Engineer: The target is a Peptidase S26 domain-containing protein from a Planctomycetota bacterium, a family that includes signal peptidases. Its sequence, possibly one domain of the whole, is: MKAPAIRRLQVNLRRLSWAISLGAICYLAWRFESLTLPANGCSPLARFQVGQTLLTDSHPKIMAVGDALLFRAAGEIHLARVAALRGSDGLDSRTGGSALQTVDGDLGLWVLADNPRCPGRDSSSLGWIKGDDVCARVLFVWPW
The binder is an antibody Fv, numbered sequentially along each chain, with H: for heavy and L: for light. The starting VH and VL are: VH: EVQLLESGGGLVQPGGSLRLSCAASGFTFSKYAMSWVRQAPGKGLEWVSAIYVIEGETYYADSVKGRFTISRDNSKNTLYLQMNSLRAEDTAVYYCAKLDASLDYWGQGTLVTVSS VL: DIQMTQSPSSLSASVGDRVTITCRASQSVENRLNWYQQKPGKAPKLLIYAASTLQSGVPSRFSGSGSGTDFTLTISSLQPEDFATYYCQQNYPPPLLTFGQGTKVEIK

Predicted structure:
């Protein structure tokens, strides 16, 4: 039995533990972001209030009808909800397509704002949003 | 100041063709969807067609599908409606409108009369 | 397609009257219901969007209410310039925009 060999194994396991922890922190920081709705603005979605902080997935893998999202259009970021999805099969979720889709660049999203006191742009004026223009999926209000 | 000016209306025989134009100013044309709405003499408003922004997708009322084509030229700030195979029931004033969740600004209209 | 039915098709009223026009959709349009005013020989003018939000420059005597399938346009005190035809219009399921058949408001 070698005390130096056991000590070397303990140090290596501790270094691996630190590396895993750092990797997990970097992954969480890369994927998840917070957004605070400006107190002097308004929310395009009635379920969210100004001053609330939203936790978002900035690299969403999936999207479902009813989800809230952030998307880019005309150089600006907008908040809306998914009313319909159109996958690679071209089928609209309202007429036979799936209401849960993988987010890829060709995904079609029909998105709607629902707070009339907050004029936000949505599909009613823009048409279908592309998966490439999705910035984040809203997970929940933080703190919950 | 948003301004929309339609042109190209006139008298045409059934089966004929006509192209309407709508010159837009006072807003960033390329950022907004556009729509055509028509009104037959003494009748209500009827939506005809819309063209959207991101994919440039076009949509048509069933009454004109396959006969009418909406298009836009963002470099000229102009909306078009190509009307083919015209019928007597297409006789109407044709309005161009800016589409931003609603039809918030309208032109004064151009009359299309389809008559033998 | 979503069918939009306005009621009444016409009405007669006096200046100062409270006027109510209803619009019913064949299926829910949520709050995606707009109201327009049209005077003879003129283009339509947007009054109300998103069921209840007044367009800029529209007098406060106009108000909209409702959601889902049943909507109401109310003129609290009718003025001489309000004699016109009123249309509701939905912009809910993409991409079809559908108008009601109109309600003509006339002098009694």
């Amino acid at each position: 039995m070698k005390a130096p060999a056991i000590r070397r194994l303990q140090v290596n396991l501790r270094r691996l533990s630190w590396a895993i922890s750092l990797g997990a922190i970097c992954y969480l920081a890369w994927r998840f972001e917070s957004l605070t709705l400006p107190a002097n603005g308004c929310s395009p979605l009635a379920r969210f209030q100004v001053g609330q902080t939203l936790l978002t997935d900035s690299h969403p893998k999936i999207m479902a009808v009813g989800d809230a999202l952030l998307f880019r259009a005309a150089g600006e970021i907008h908040l809306a909800r998914v009313a319909a999805l159109r996958g690679s099969d071209g089928l609209d979720s309202r007429t036979g397509g799936s209401a849960l889709q993988t987010v890829d660049g060709d995904l079609g999203l029909w998105v709607l704002a629902d707070n009339p006191r907050c004029p936000g742009r949505d599909s009613s004026s823009l048409g279908w949003i592309k998966g490439d223009d999705v910035c984040a999926r809203v997970l929940f209000v933080w703190p919950w | 100041e948003v301004q929309l000016l339609e042109s190209g209306g006139g008298l045409v025989q059934p089966g004929g063709s006509l192209r309407l134009s709508c010159a837009a100013s006072g807003f960033t044309f390329s950022k907004y969807a556009m729509s055509w709405v028509r009104q037959a003499p003494g009748k209500g408003l009827e939506w005809v067609s819309a063209i959207y922004v991101i994919e440039g997708e076009t949509y048509y009322a069933d009454s004109v599908k396959g006969r009418f084509t909406i298009s836009r030229d963002n470099s000229k700030n102009t909306l078009y409606l190509q009307m083919n195979s015209l019928r007597a029931e297409d006789t109407a004033v044709y309005y161009c409108a800016k589409l931003d969740a609603s039809l918030d600004y309208w032109g004064q209209g151009t009359l299309v009369t389809v008559s033998s | 397609d979503i069918q939009m039915t306005q009621s009444p098709s016409s009405l007669s009223a006096s200046v100062g009257d409270r006027v109510t026009i209803t619009c019913r959709a064949s299926q829910s349009v949520e709050n995606r219901l707009n109201w327009y005013q049209q005077k003879p020989g003129k283009a339509p003018k947007l009054l109300i969007y998103a069921a209840s939000t007044l367009q800029s420059g529209v007098p406060s005597r106009f108000s909209g209410s409702g959601s889902g399938t049943d909507f109401t346009l109310t003129i609290s005190s009718l003025q001489p310039e309000d004699f016109a035809t009123y249309y509701c219009q939905q912009n809910y399921p993409p991409p079809l925009l559908t108008f009601g058949q109109g309600t003509k408001v006339e002098i009694k």
What does the site look like?

Analyst: It combines strands, including target R81, R86, W110 and L112, with loops running through target R94, P116, R121 and the S123 to K130 stretch. It is rich in positive charge, with exposed tryptophans and one notable acid, D122. In the starting model, H:Y52 packs on target W110, L126 and G127, while H:E55, H:E57 and L:E30 form salt bridges with target K130, R86 and R81. All structures and binding outcomes here are computational estimates from predicted interfaces; nothing has been measured.

Engineer: The starting design is the first incumbent. Step one makes two mutations in CDR-H2, H:Y52F and H:E55Q. What happens?

Analyst: Predicted binding is essentially unchanged, and the incumbent stays. F52 still packs on W110, L126 and G127 of the target. Q55 gives up the salt bridge with target K130 but still packs there, and its side chain hydrogen-bonds to the backbone of target W128. Keeping an aromatic ring at 52 probably preserves most of the packing.

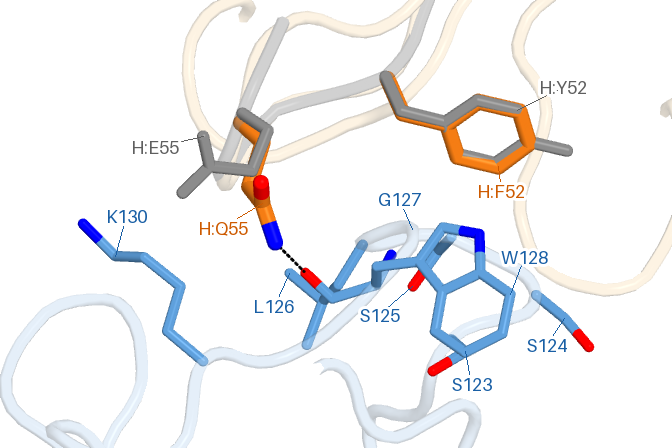
Close-up of H:Y52F and H:E55Q near target S125, L126, W128 and K130, with the old side chain in gray, the new one in orange and target residues in blue. Throughout, dashed lines are the polar contacts of just the one model drawn; a bond that most other predictions lack is treated as absent in the text.

Engineer: Step two pairs H:E57V in CDR-H2 with L:P94W in CDR-L3. How does that fare?

Analyst: The pair is predicted to destabilize the complex, so neither mutation is kept. E57 had a salt bridge with target R86; V57 has no steady target contact. At L:94, proline packed on target R94 and W110, but tryptophan keeps only R94. Valine's lack of charge is a likely contributor, though the two effects can't be separated.

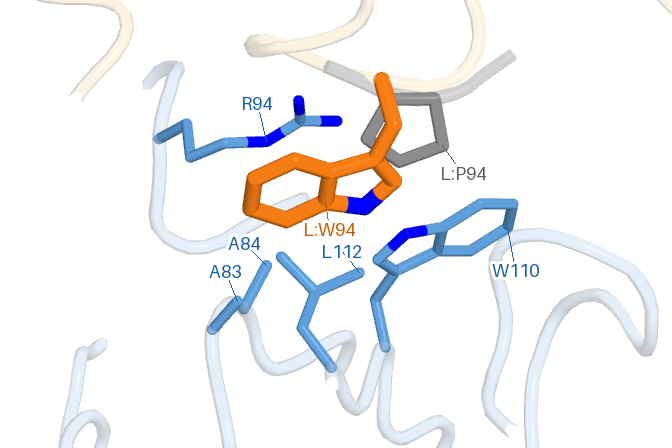
Close-up of L:P94W near target R94, W110 and L112.

Engineer: Step three is L:R32K in CDR-L1, one positive side chain for another.

Analyst: Computed binding stays about level, and R32 remains in the incumbent. K32 still packs on target L112 and hydrogen-bonds to the backbone of target A113, though the salt bridge with target D122 is gone. The retained contacts may be enough to hold the position.

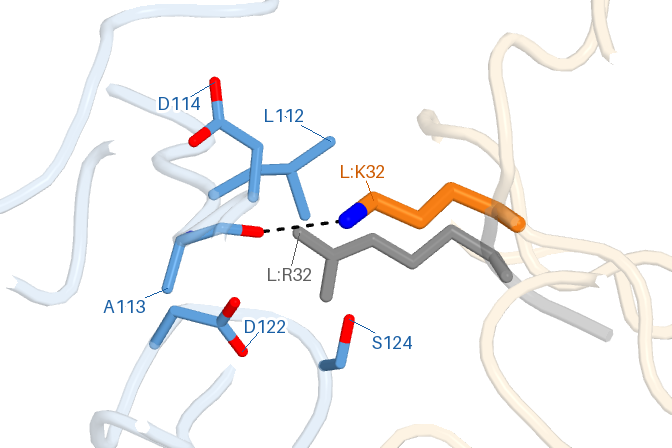
Close-up of L:R32K near target L112, A113 and D122.

Engineer: Step four changes H:Y32W in CDR-H1 and H:Y52E in CDR-H2 together.

Analyst: This is expected to be a much weaker binder, and it is dropped. Y32 packed on target R121 and Y52 on target W110, L126 and G127, but the model places neither replacement reliably. Glutamate's charge probably suits the nonpolar part of that surface poorly; what W32 contributes is unclear.

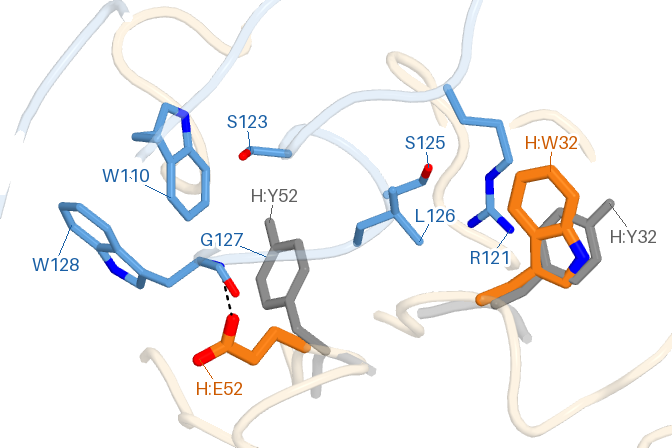
Close-up of H:Y52E and H:Y32W near target W110, R121 and L126.

Engineer: Step five returns to CDR-H2 with H:Y52L and H:E55Q.

Analyst: No real change is predicted, so the incumbent stands. L52 packs on target W110, S125 and G127, and Q55 again reaches the backbone of target W128. The hydrogen bond from H:Y59 to target W128 and the salt bridge from H:E57 to target R86 both disappear. A bulky nonpolar side chain at 52 seems able to stand in for the ring.

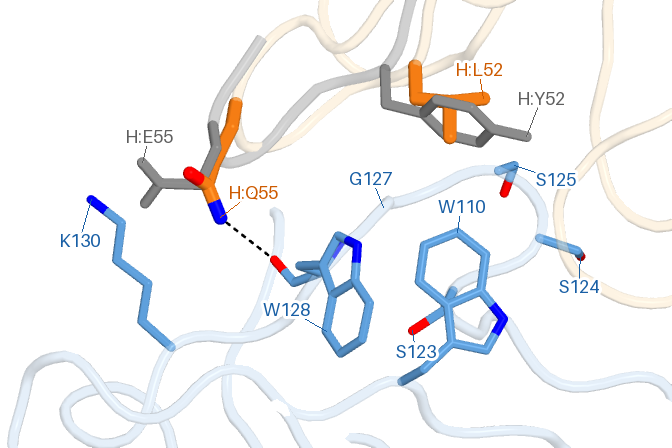
Close-up of H:Y52L and H:E55Q near target W110, S125, W128 and K130.

Engineer: Step six mutates both third loops: H:L99N in CDR-H3 and L:P94F in CDR-L3.

Analyst: Predicted binding is improved, and both mutations enter the incumbent. The contacts don't clearly say why. Residue 99 only grazes target S124 and S125 before and after, and F94 packs on target R94 without proline's contact to W110. Elsewhere, H:Y52 gains packing on target S124, and a backbone hydrogen bond from H:V53 moves from target L126 to S125. Credit can't be divided between the two.

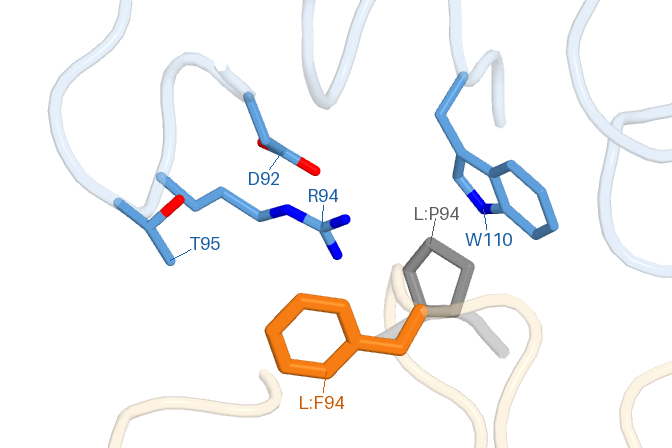
Close-up of L:P94F near target D92, R94 and W110.

Engineer: Step seven is H:V53M in CDR-H2, on that new incumbent.

Analyst: It is expected to hurt badly, and V53 stays. Valine packs on target S125 and L126 and shares a backbone hydrogen bond with S125; methionine has no reliable placement. Its longer side chain may not fit there.

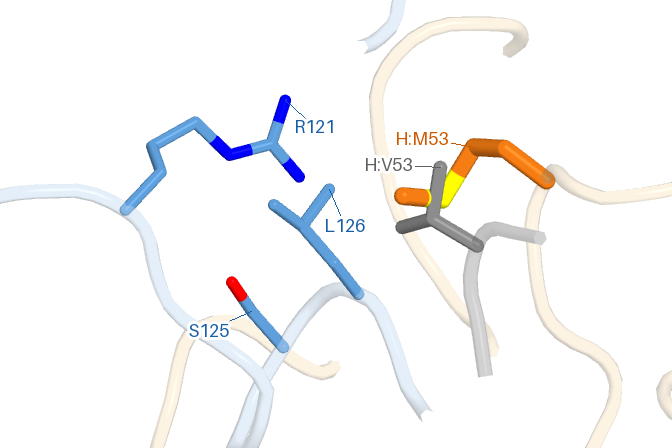
Close-up of H:V53M near target R121, S125 and L126.

Engineer: Step eight is L:P95I in CDR-L3.

Analyst: Computed binding goes down sharply, so P95 is retained. Proline packs on target W110, whereas isoleucine makes only slight contact with target R94. H:Y52 and H:V53 also lose packing on target S124 and S125. Losing the tryptophan contact probably matters, even though H:E55 regains packing on target K130.

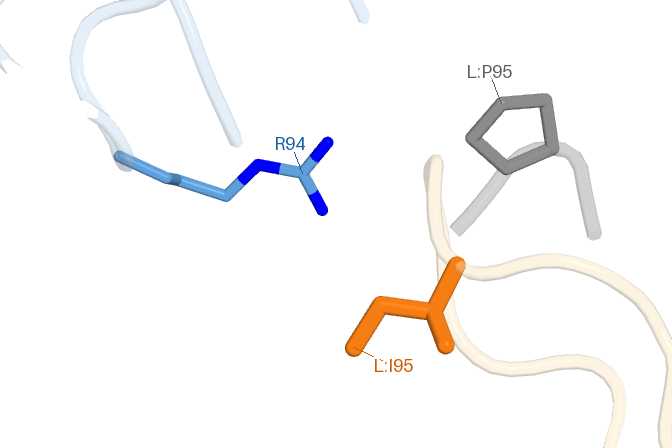
Close-up of L:P95I near target R94, with the old binder laid onto the new pose.

Engineer: Step nine is H:A33V in CDR-H1, a modest increase in size.

Analyst: The complex is predicted to be strongly destabilized, and A33 stays. Both residues pack on target S125, but with valine present H:Y52 loses its packing on target S124, S125 and L126. The extra bulk may crowd this area. A regained salt bridge between H:E57 and target R86 doesn't compensate.

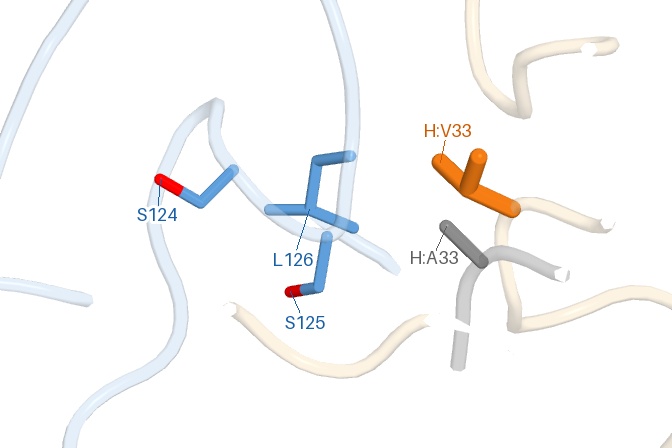
Close-up of H:A33V near target S124, S125 and L126.

Engineer: Step ten combines H:Y52H in CDR-H2 with L:F94L in CDR-L3.

Analyst: Predicted binding is greatly reduced, and neither is carried forward. H52 hydrogen-bonds to the backbone of target S123 and S124 but no longer packs on W110. L94 only brushes target R94 and W110, where phenylalanine packed on R94. Smaller nonpolar surface at both positions is a plausible cause, but the shares are unknown.

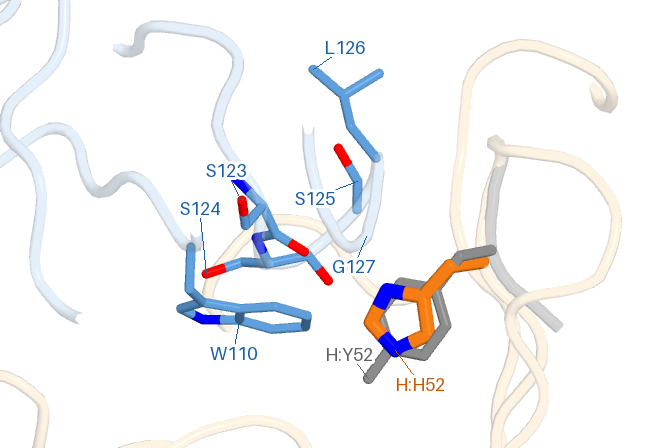
Close-up of H:Y52H near target W110, S123, S124 and L126.

Engineer: Step eleven tries H:Y52S in CDR-H2 with L:Y92F in CDR-L3.

Analyst: This is expected to be a far weaker binder, so the incumbent holds. Y52 packs across target W110 and the S124 to G127 loop, while Y92 makes only light contact with target A83 and R94. Neither replacement is placed reliably. Serine is probably too small to cover what tyrosine covers.

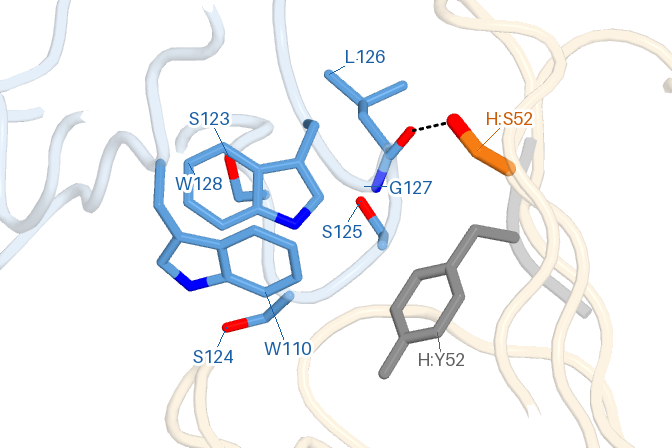
Close-up of H:Y52S near target W110, S125, L126 and W128.

Engineer: Step twelve is L:L96P, also in CDR-L3.

Analyst: The mutation is predicted to stabilize the complex, and P96 joins the incumbent. Residue 96 goes from no steady contact to a light touch on target R94, so the direct change is small. Across the interface, H:E55 and H:E57 regain salt bridges with target K130 and R86. Those opposite charges fit the gain, though how P96 leads to them isn't evident.

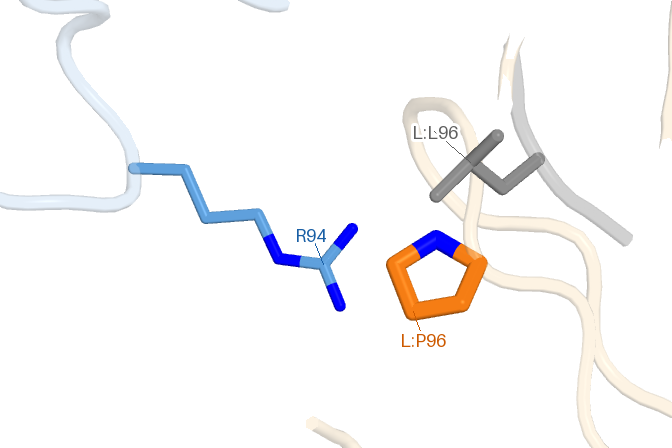
Close-up of L:L96P near target R94.

Engineer: Step thirteen joins H:F29I in CDR-H1 with L:T53Y in CDR-L2.

Analyst: Computed binding goes up, and both are kept. Residue 29 has no steady target contact either way. T53 packed on target P116; Y53 packs on P116 and R117. The larger aromatic side chain offers a likely reason, but I29 was never tested alone.

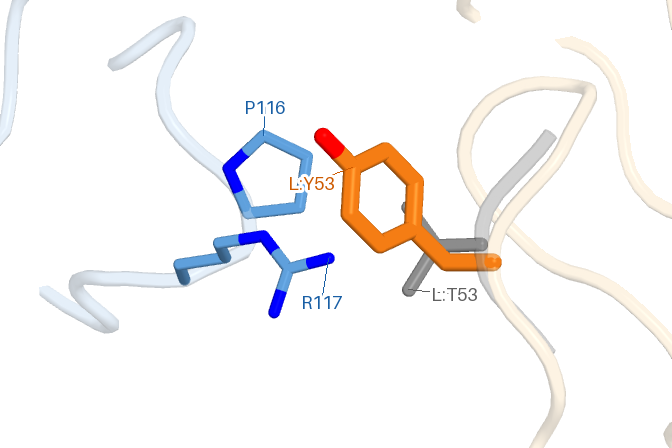
Close-up of L:T53Y near target P116 and R117.

Engineer: Step fourteen reverses a charge in CDR-L1, L:E30R.

Analyst: Predicted binding is about the same, and E30 remains. Glutamate forms a salt bridge with target R81, while arginine puts like charge beside it. That should be unfavorable, and the contacts don't show why no cost appears.

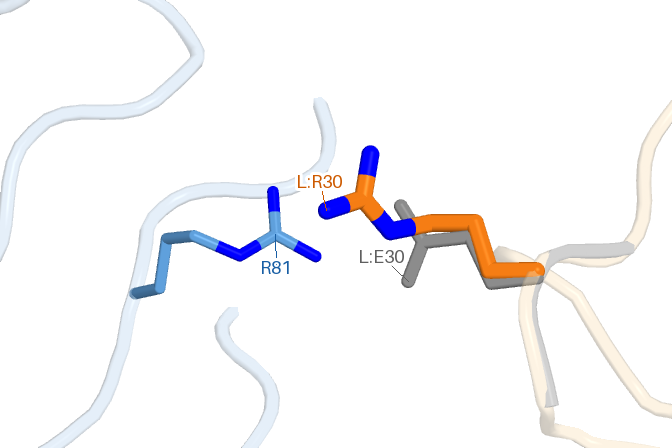
Close-up of L:E30R near target R81.

Engineer: Step fifteen pairs H:Y32H in CDR-H1 with H:Y59T in CDR-H2.

Analyst: It is expected neither to help nor to hurt noticeably, so the incumbent is unchanged. H32 touches target S125 as lightly as tyrosine did. T59 loses the hydrogen bond to target W128, perhaps offset by new packing of H:D100 on target S125.

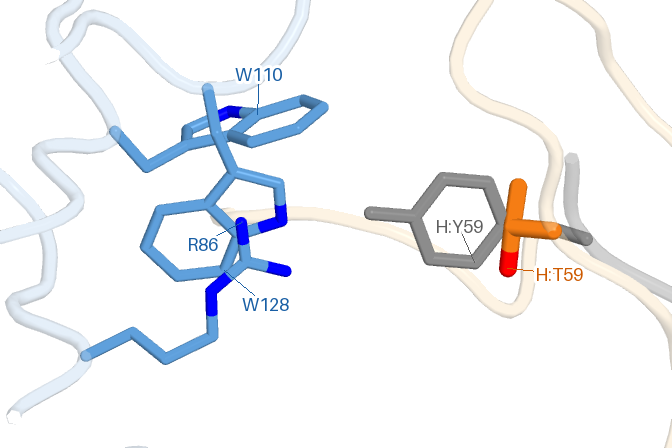
Close-up of H:Y59T near target R86, W110 and W128.

Engineer: Which design finishes best?

Analyst: The incumbent from step thirteen, carrying H:F29I, H:L99N, L:T53Y, L:P94F and L:L96P. It is predicted to bind far better than the start. Its sequences are: VH: EVQLLESGGGLVQPGGSLRLSCAASGFTISKYAMSWVRQAPGKGLEWVSAIYVIEGETYYADSVKGRFTISRDNSKNTLYLQMNSLRAEDTAVYYCAKNDASLDYWGQGTLVTVSS VL: DIQMTQSPSSLSASVGDRVTITCRASQSVENRLNWYQQKPGKAPKLLIYAASYLQSGVPSRFSGSGSGTDFTLTISSLQPEDFATYYCQQNYPFPPLTFGQGTKVEIK

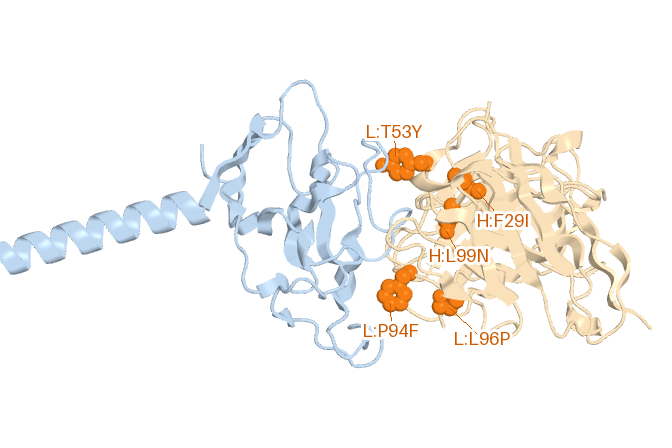
The whole final complex, with the target in pale blue, the binder in pale orange and the side chains that differ from the start as orange spheres.

Engineer: So what does this target want from a binder?

Analyst: The predictions favor a broad, mostly nonpolar side chain at H:52, against target W110 and the S124 to G127 loop. Tyrosine, phenylalanine and leucine all serve, the latter two tested with E55Q; glutamate, histidine and serine coincide with large losses, always beside a second mutation. Nearby, they favor small A33 and compact V53 on the heavy chain, and avoiding added bulk there.

On the light chain, P95 is best left against target W110. Y53 suits target P116 and R117, and F94 suits R94, though both arrived with partners. P96 is favored on its own evidence.

Acids at H:55, H:57 and L:30 match the target's positive charges, but the need isn't absolute: Q55 and R30 are tolerated in the model, and the loss with V57 came alongside W94. L:K32 is also tolerated, as are H:H32 and H:T59 together.